Sequence changes in a minibinder against a DUF4307 domain-containing protein

The target was a DUF4307 domain-containing protein from Actinomycetes.

Target sequence: MPAENDQFDFNDRYGITPARGWVKYAAGFAIVGGAWLLWAGLHQANPALRYELISFSNEDPRNPEIRFLVQRADGTQEVQCTLVARDYEKNVVGQIDITIAAGKSYLEPRYIVPTRADAVNVGISRCRTLP

Starting binder sequence: SDEINREVDREHKKRVKIMKKIMEKIKKLVRKILRKIVKLLKGSKAVVILAKLMEKQFNIQLEPMFYKMKNELRQELQFIIAKRRKEANQ

Backbone model:
């Protein structure tokens, strides 16, 4: 037997297998990486929904206007957004739910959120797709 | 309100630039870590392909998180700036 290495591995004396050390780490990497990729694929099966505030107008503090964008991967699903107007102390003074019908994947809708008191701003609480 | 919207846009762009730099650093770090792992595992073709898929998937997952943080930042800036300007006019 040569002193060591490489052509075969004489270290195959039942306690030392030089190739087997990294094989278990490679197998572990493959299992963990594969599980994560599977998890990511399952989660990405859900439709993507993106929404972002563009601007607002508070020229009329009782009827502030919000402009925002909605981007959806699946244009066949309706999107419901909750728009809230808040006062100086961050209290909600107006709130509406709006529904965006199925259609275009990208929209920049505008809405007025009527309020009971003077609003400082108006924003998006959340948007979600409807089944 | 045009002036409020312009100020919000300016501040948002500044902070988003910083966030983009951080995100790119994170992407580079992940790439470096995966390259080291590939070397340690003897770099077979299967390991290289898996590592490339993992890097690609990580970058895909990072983008929605960045987008969500960017959107939340914009809304907070809008409130803060609108409140500040209303206080200044009282």
């Amino acid at each position: 037997m040569p002193a060591e290495n490489d052509q075969f591995d004489f270290n195959d004396r039942y306690g030392i297998t030089p190739a087997r050390g990294w094989v278990k780490y490679a197998a572990g990497f493959a299992i963990v990486g594969g599980a994560w990729l599977l998890w990511a694929g399952l989660h990405q099966a859900n439709p993507a929904l993106r929404y972002e505030l563009i601007s607002f107008s508070n020229e009329d503090p009782r009827n502030p206007e919000i402009r925002f964008l909605v981007q959806r991967a699946d244009g066949t699903q309706e999107v419901q957004c909750t728009l809230v107007a808040r006062d100086y102390e961050k209290n909600v003074v107006g709130q509406i739910d709006i529904t965006i019908a199925a259609g275009k994947s990208y929209l920049e809708p505008r809405y007025i959120v009527p309020t009971r008191a003077d609003a400082v701003n108006v924003g998006i609480s959340r948007c979600r797709t409807l089944p | 309100s045009d002036e409020i919207n312009r100020e919000v846009d300016r501040e948002h762009k500044k902070r988003v630039k910083i966030m983009k730099k951080i995100m790119e650093k994170i992407k580079k770090l992940v790439r470096k870590i995966l390259r080291k792992i590939v070397k340690l595992l003897k770099g077979s073709k299967a390991v290289v392909i898996l590592a490339k898929l993992m890097e690609k998937q990580f970058n895909i997952q990072l983008e929605p998180m960045f987008y969500k943080m960017k959107n939340e930042l914009r809304q907070e800036l809008q409130f803060i700036i609108a409140k500040r300007r209303k206080e200044a006019n009282q």

All structures and effects on binding described here were computed predictions, not laboratory measurements.

Mutant 1 carried E63→D, F79→S and E87→K in the binder's second helix. Judged against the template (the best design so far, here the starting binder), these changes were predicted to confer greatly diminished binding. F79 had packed against target K90 and N121, and E87 had hydrogen-bonded to target Y88, whereas E63 had no lasting contact. The mutant could not be placed reliably, so damage to this patch was only an inference.

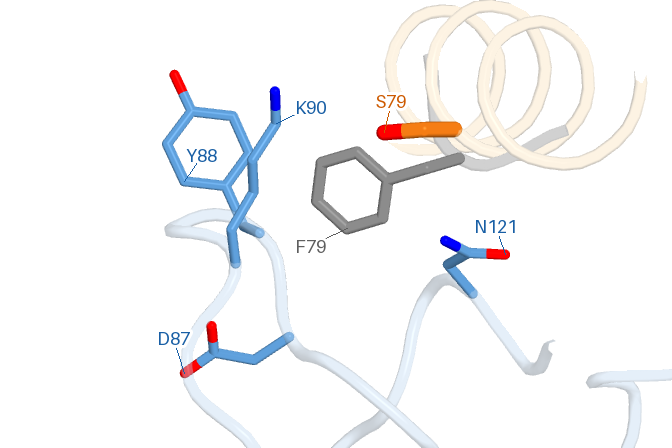
F79→S near target Y88, K90 and N121, with the old side chain in gray, the new one in orange and target residues in blue. In every panel, a dashed line is a polar contact in that particular model; the text counts only contacts that most of the models share.

For mutant 2, carrying L41→M, A51→Y and Q75→F, predicted association was strongly disfavored relative to the template. L41 had rested on target Y25, A26 and F29, A51 had grazed that F29, and Q75 had hydrogen-bonded to the backbone of target I124. A phenylalanine side chain cannot make that bond, but no dependable complex emerged to show which change mattered.

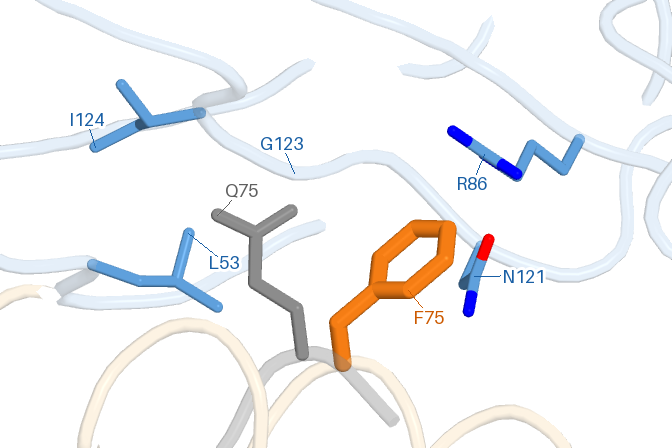
Q75→F near target L53, G123 and I124.

Mutant 3, with I60→L, F79→T and E87→V, was severely impaired in modelled binding. Its position on the target was uncertain. I60 had only brushed target Q44, so the likelier costs were losing the ring beside target K90 and the hydrogen bond to target Y88.

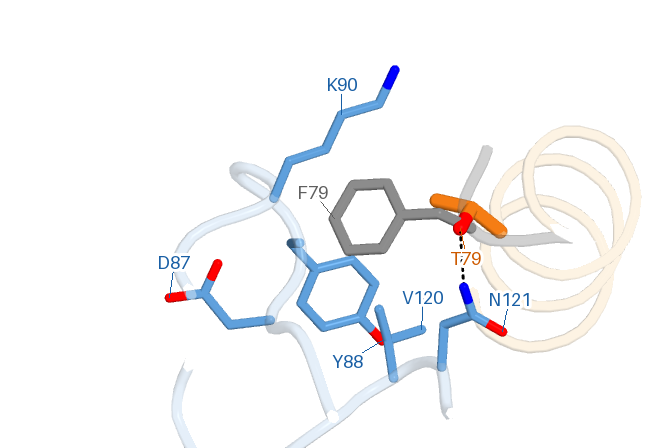
F79→T near target Y88, K90 and N121.

Mutant 4, with V47→Y, A51→I, Y67→L and N71→Y, was expected to bind more weakly than the template. Y67 had lain along target R50, Y51 and E52, and both Y67 and N71 had hydrogen-bonded to the backbone of target Y51. The changes may have disrupted these bonds or crowded target F29, beside binder positions 47 and 51, although the new arrangement remained unresolved.

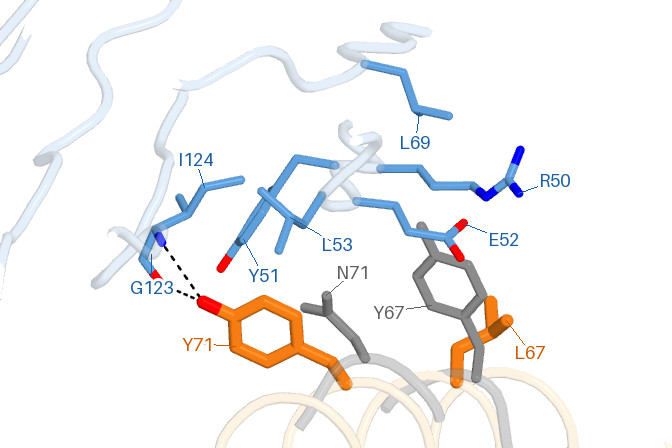
Y67→L and N71→Y near target R50, Y51, E52 and L53.

In mutant 5, M69→F and F79→D conferred essentially no change in predicted binding. Position 69 stayed off the interface. D79 still packed against target K90, formed a salt bridge with it and hydrogen-bonded to target N121, as Q78 now did too. These polar contacts may have compensated for the lost ring. The starting binder remained the template.

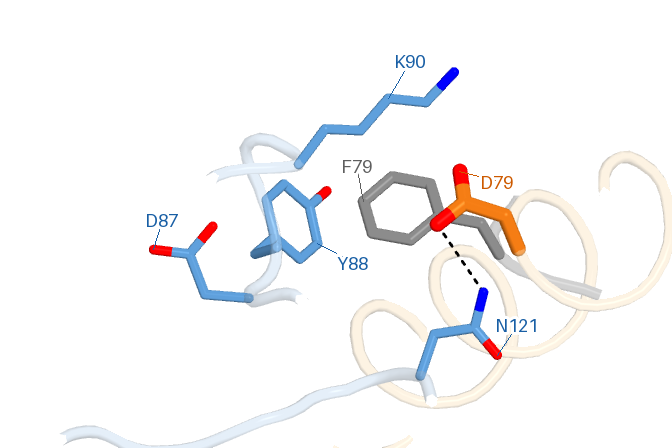
F79→D near target Y88, K90 and N121.

For mutant 6, carrying R15→Y, P64→Q, F79→D and A82→I, predicted association was favored over the template. I82 packed against target F56, V120 and N121, a largely nonpolar patch that alanine had scarcely reached. Q64 met target P47 and replaced a proline, which tends to distort helices. D79 took over from E76 in pairing with target K90, and Y15 made no lasting contact. Fuller packing and a more regular helix were plausible contributors, though neither was isolated. This mutant became the template.

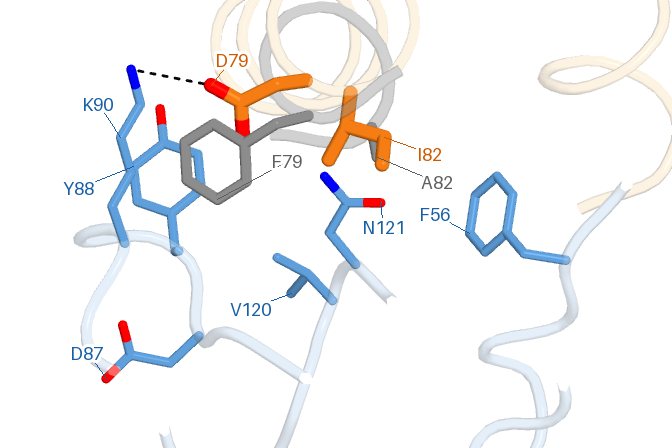
F79→D and A82→I near target F56, K90, V120 and N121.

Mutant 7, with Q64→Y, Q78→T, I82→V and K83→V, was impaired in computed binding. T78 lacked the hydrogen bonds that glutamine had made to target N121 and the V122 backbone, while V82 kept target V120 but lost F56 and N121. Positions 64 and 83 retained their partners, suggesting that the shorter side chains at 78 and 82 lacked the necessary reach.

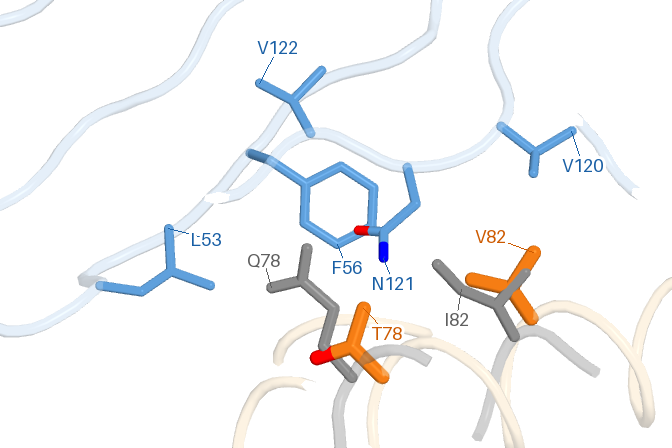
Q78→T and I82→V near target F56, V120, N121 and V122.

Mutant 8, with binder changes K42→S, L50→V, L53→F and N71→M, was expected to bind about as tightly as the template, which was retained. S42 lost contact with target W22 but removed a positive charge near target R20. V50 no longer reached target F29 and A30, F53 had no stable partner, and M71 packed against target Y51. Gains and losses may have cancelled.

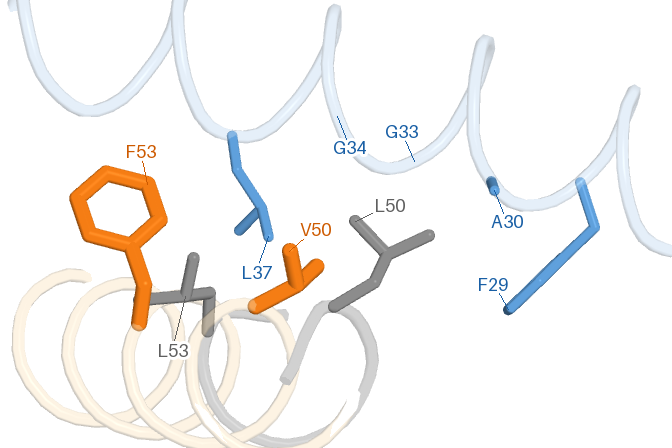
Binder L50→V and L53→F near target F29, A30 and L37.

In mutant 9, Q64→R, D79→L, K83→Y and E87→H were predicted to confer much weaker binding than the template had. Leucine abolished the salt bridge to target K90, R64 left target P47, and H87 had no lasting contact, although Y83 stayed against target Y88. Losing the charge pair was one plausible cause.

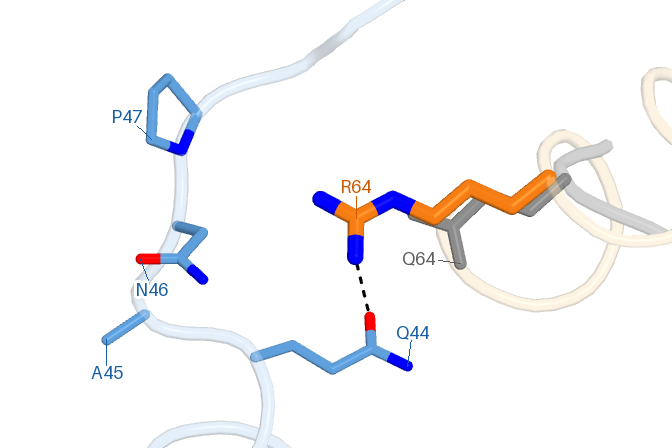
Q64→R near target Q44, N46 and P47.

For mutant 10, carrying N5→D and V47→M, modelled association was disfavored relative to the template. D5 preserved asparagine's contacts with target S55 and F56, and M47 gained packing against target A26 and F29. Binder S1 lost its hold on target F56, but the contacts offered no clear explanation.

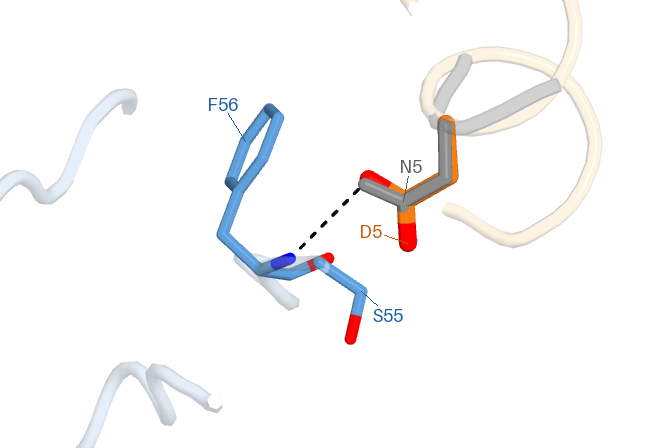
N5→D near target S55 and F56.

Mutant 11, with V47→F, I49→K and F66→Y, was improved in predicted binding. Valine had only grazed target F29, whereas F47 covered target A26, F29 and A30, a nonpolar helical face suited to an aromatic ring. K49 and Y66 made no persistent target contact, though their greater polarity may have suited the binder's surface. Their separate contributions were unknown, and all three changes entered the template.

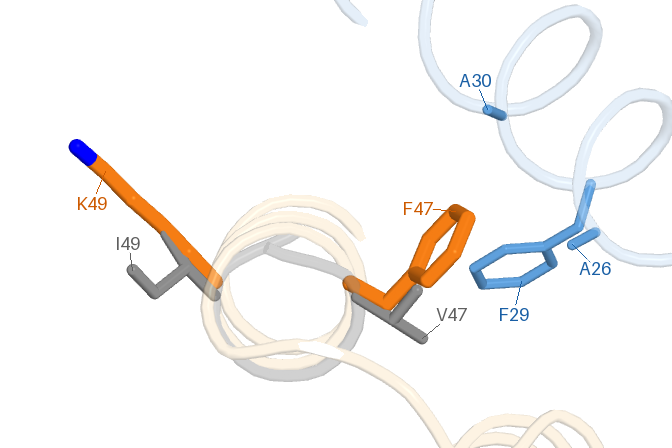
V47→F and I49→K near target A26, F29 and A30, with the old binder superimposed on the new pose.

Mutant 12, with L50→H, I60→F and D79→Y, was expected to bind far more weakly than the template. H50 hydrogen-bonded to the backbone of target A30 but lost target F29, and F60 exchanged target P47 for Q44. Y79 engaged target Y88 while giving up aspartate's salt bridge, by then with target R86, and its hydrogen bond to target N121. The new contacts apparently did not make up for the old.

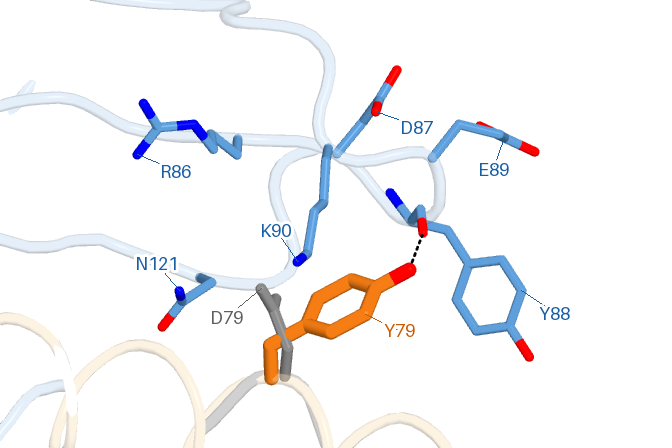
D79→Y near target R86, Y88, K90 and N121.

In mutant 13, K20→R and K70→M were predicted to confer improved binding over the template. Neither new residue steadily touched the target, and K70's salt bridge to target E52 disappeared. Although Q64 gained packing against target N46, the contacts did not explain the improvement. Both changes were carried forward in the template.

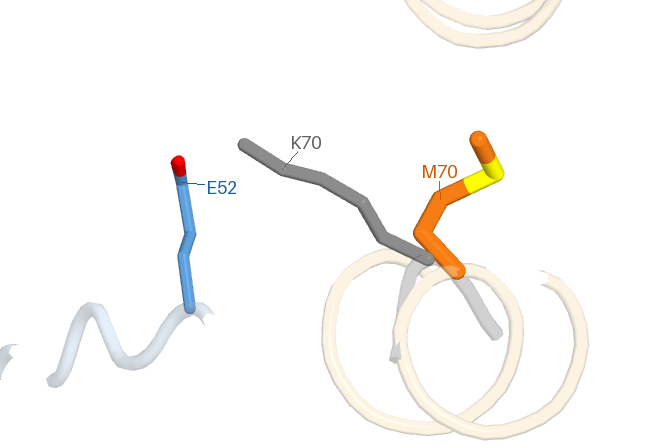
K70→M near target E52.

For mutant 14, carrying Q64→I, N71→H and K83→E, computed association was strongly disfavored relative to the template. I64 and H71 still packed against the target, but the hydrogen bonds from Q64 to the backbone of target N46, and from N71 to that of target Y51 and L53, were gone. E83 largely withdrew from target Y88. Packing may have been a poor substitute for those bonds.

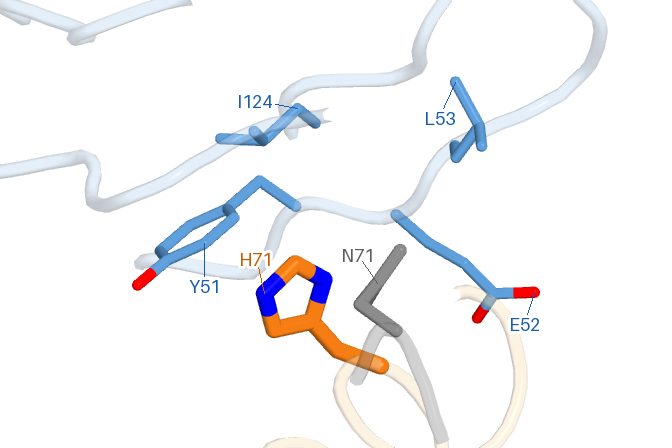
N71→H near target Y51, L53 and I124.

Mutant 15, with F47→Y, Q61→F, Q64→Y and E76→G, was greatly impaired in predicted binding. The binder shifted, and its first helix lost contacts with target Y25 and F29. Positions 47, 61 and 64 left target A26, W36 and N46, respectively, with Y64 settling on target A45 and P47. Glycine removed salt bridges to target R86 and K90 and may also have loosened the second helix.

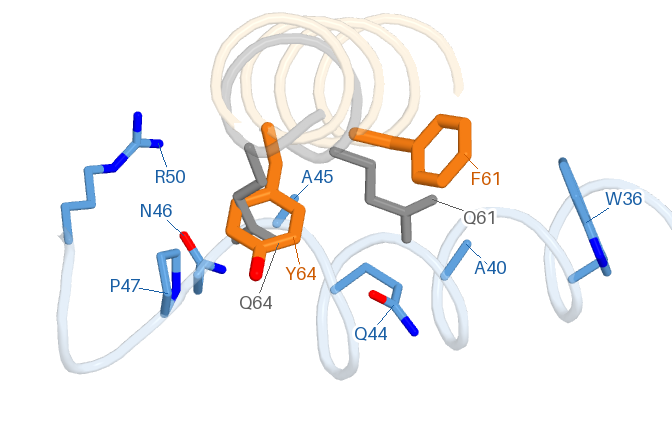
Q64→Y and Q61→F near target W36, A45, N46 and P47.

Mutant 16, with I60→W, Q64→A, E72→N and Q75→K, was expected to bind much less tightly than the template. I60 had rested on target P47, while Q64 and Q75 had hydrogen-bonded to the target backbone at N46 and V84. Tryptophan may have crowded the loop, and lysine may have repelled target R86, but no trustworthy placement was available to support either idea.

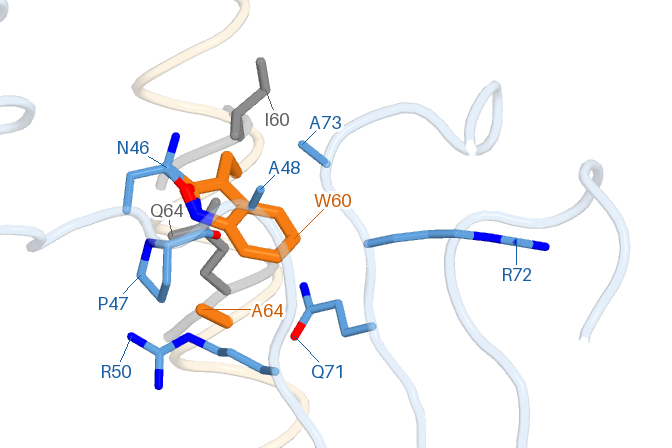
I60→W and Q64→A near target N46, P47 and A48.

In mutant 17, L50→N, Q61→Y and Y67→I conferred sharply diminished binding in the prediction. Polar N50 lost leucine's contacts with target F29 and A30, Y61 moved from target W36 to W39, and I67 lost target E52. Because mutant 8 had tolerated the same loss at position 50, that missing packing alone seemed an insufficient explanation.

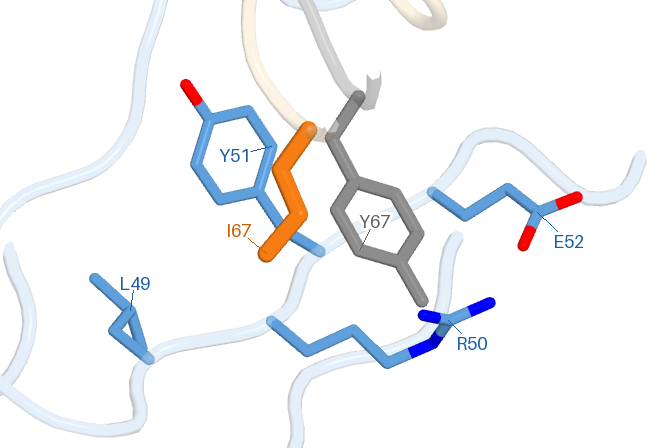
Y67→I near target R50, Y51 and E52.

For mutant 18, carrying N5→E, K42→L, D79→K and I82→L, predicted association was heavily disfavored relative to the template. N5 had hydrogen-bonded to the backbone of target F56, K42 had touched target W22, and I82 had fitted against target F56, Y88 and V120. Reversing the charge at 79, beside target R86 and K90, plausibly caused repulsion, although the complex was too uncertain to interpret.

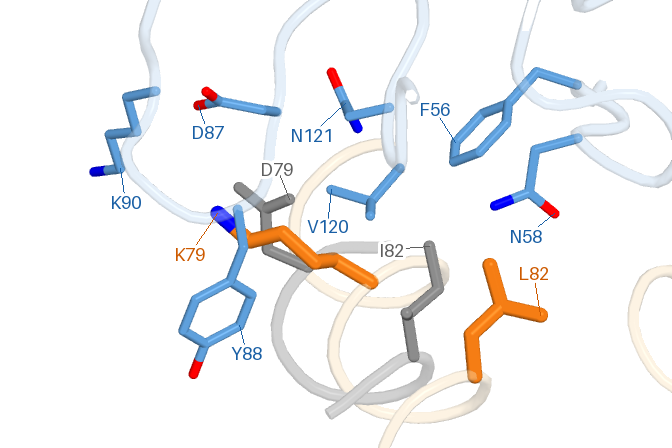
I82→L and D79→K near target F56, Y88, K90 and V120.

The best design overall was mutant 13, which was predicted to bind far better than the starting binder. It carried R15→Y, K20→R, V47→F, I49→K, P64→Q, F66→Y, K70→M, F79→D and A82→I.

Final binder sequence: SDEINREVDREHKKYVKIMRKIMEKIKKLVRKILRKIVKLLKGSKAFVKLAKLMEKQFNIQLEQMYYKMMNELRQELQDIIIKRRKEANQ

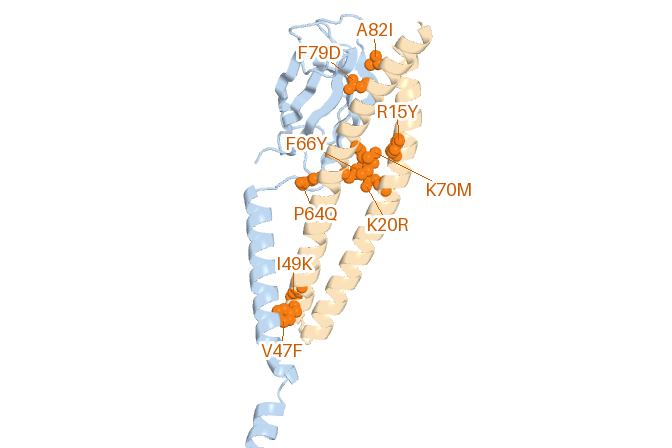
The final complex, with the target in pale blue, the binder in pale orange and side chains that differ from the start as orange spheres.

The predictions favored a binder that covered the target's helix, from W22 to A40, with mostly nonpolar side chains, including binder L34, I37, L41, F47, L50 and M54. Along the target's loop and strands, they favored binder Y67 lying on target R50 to E52, and amides at binder N5, Q64, N71, Q75 and Q78 that could hydrogen-bond to the target backbone, although one mutant tolerated methionine at 71. They also favored acidic binder E76 and D79 opposite target R86 and K90, and isoleucine at 82 against target F56 and V120.

The predictions disfavored mutants that shortened binder Q78 or I82, replaced Y67 or Q75, exchanged Q64 for another residue, or put a polar residue at 50. At 79, every replacement tried other than aspartate accompanied a large predicted loss. Because changes always came in groups, these preferences were inferences about individual positions.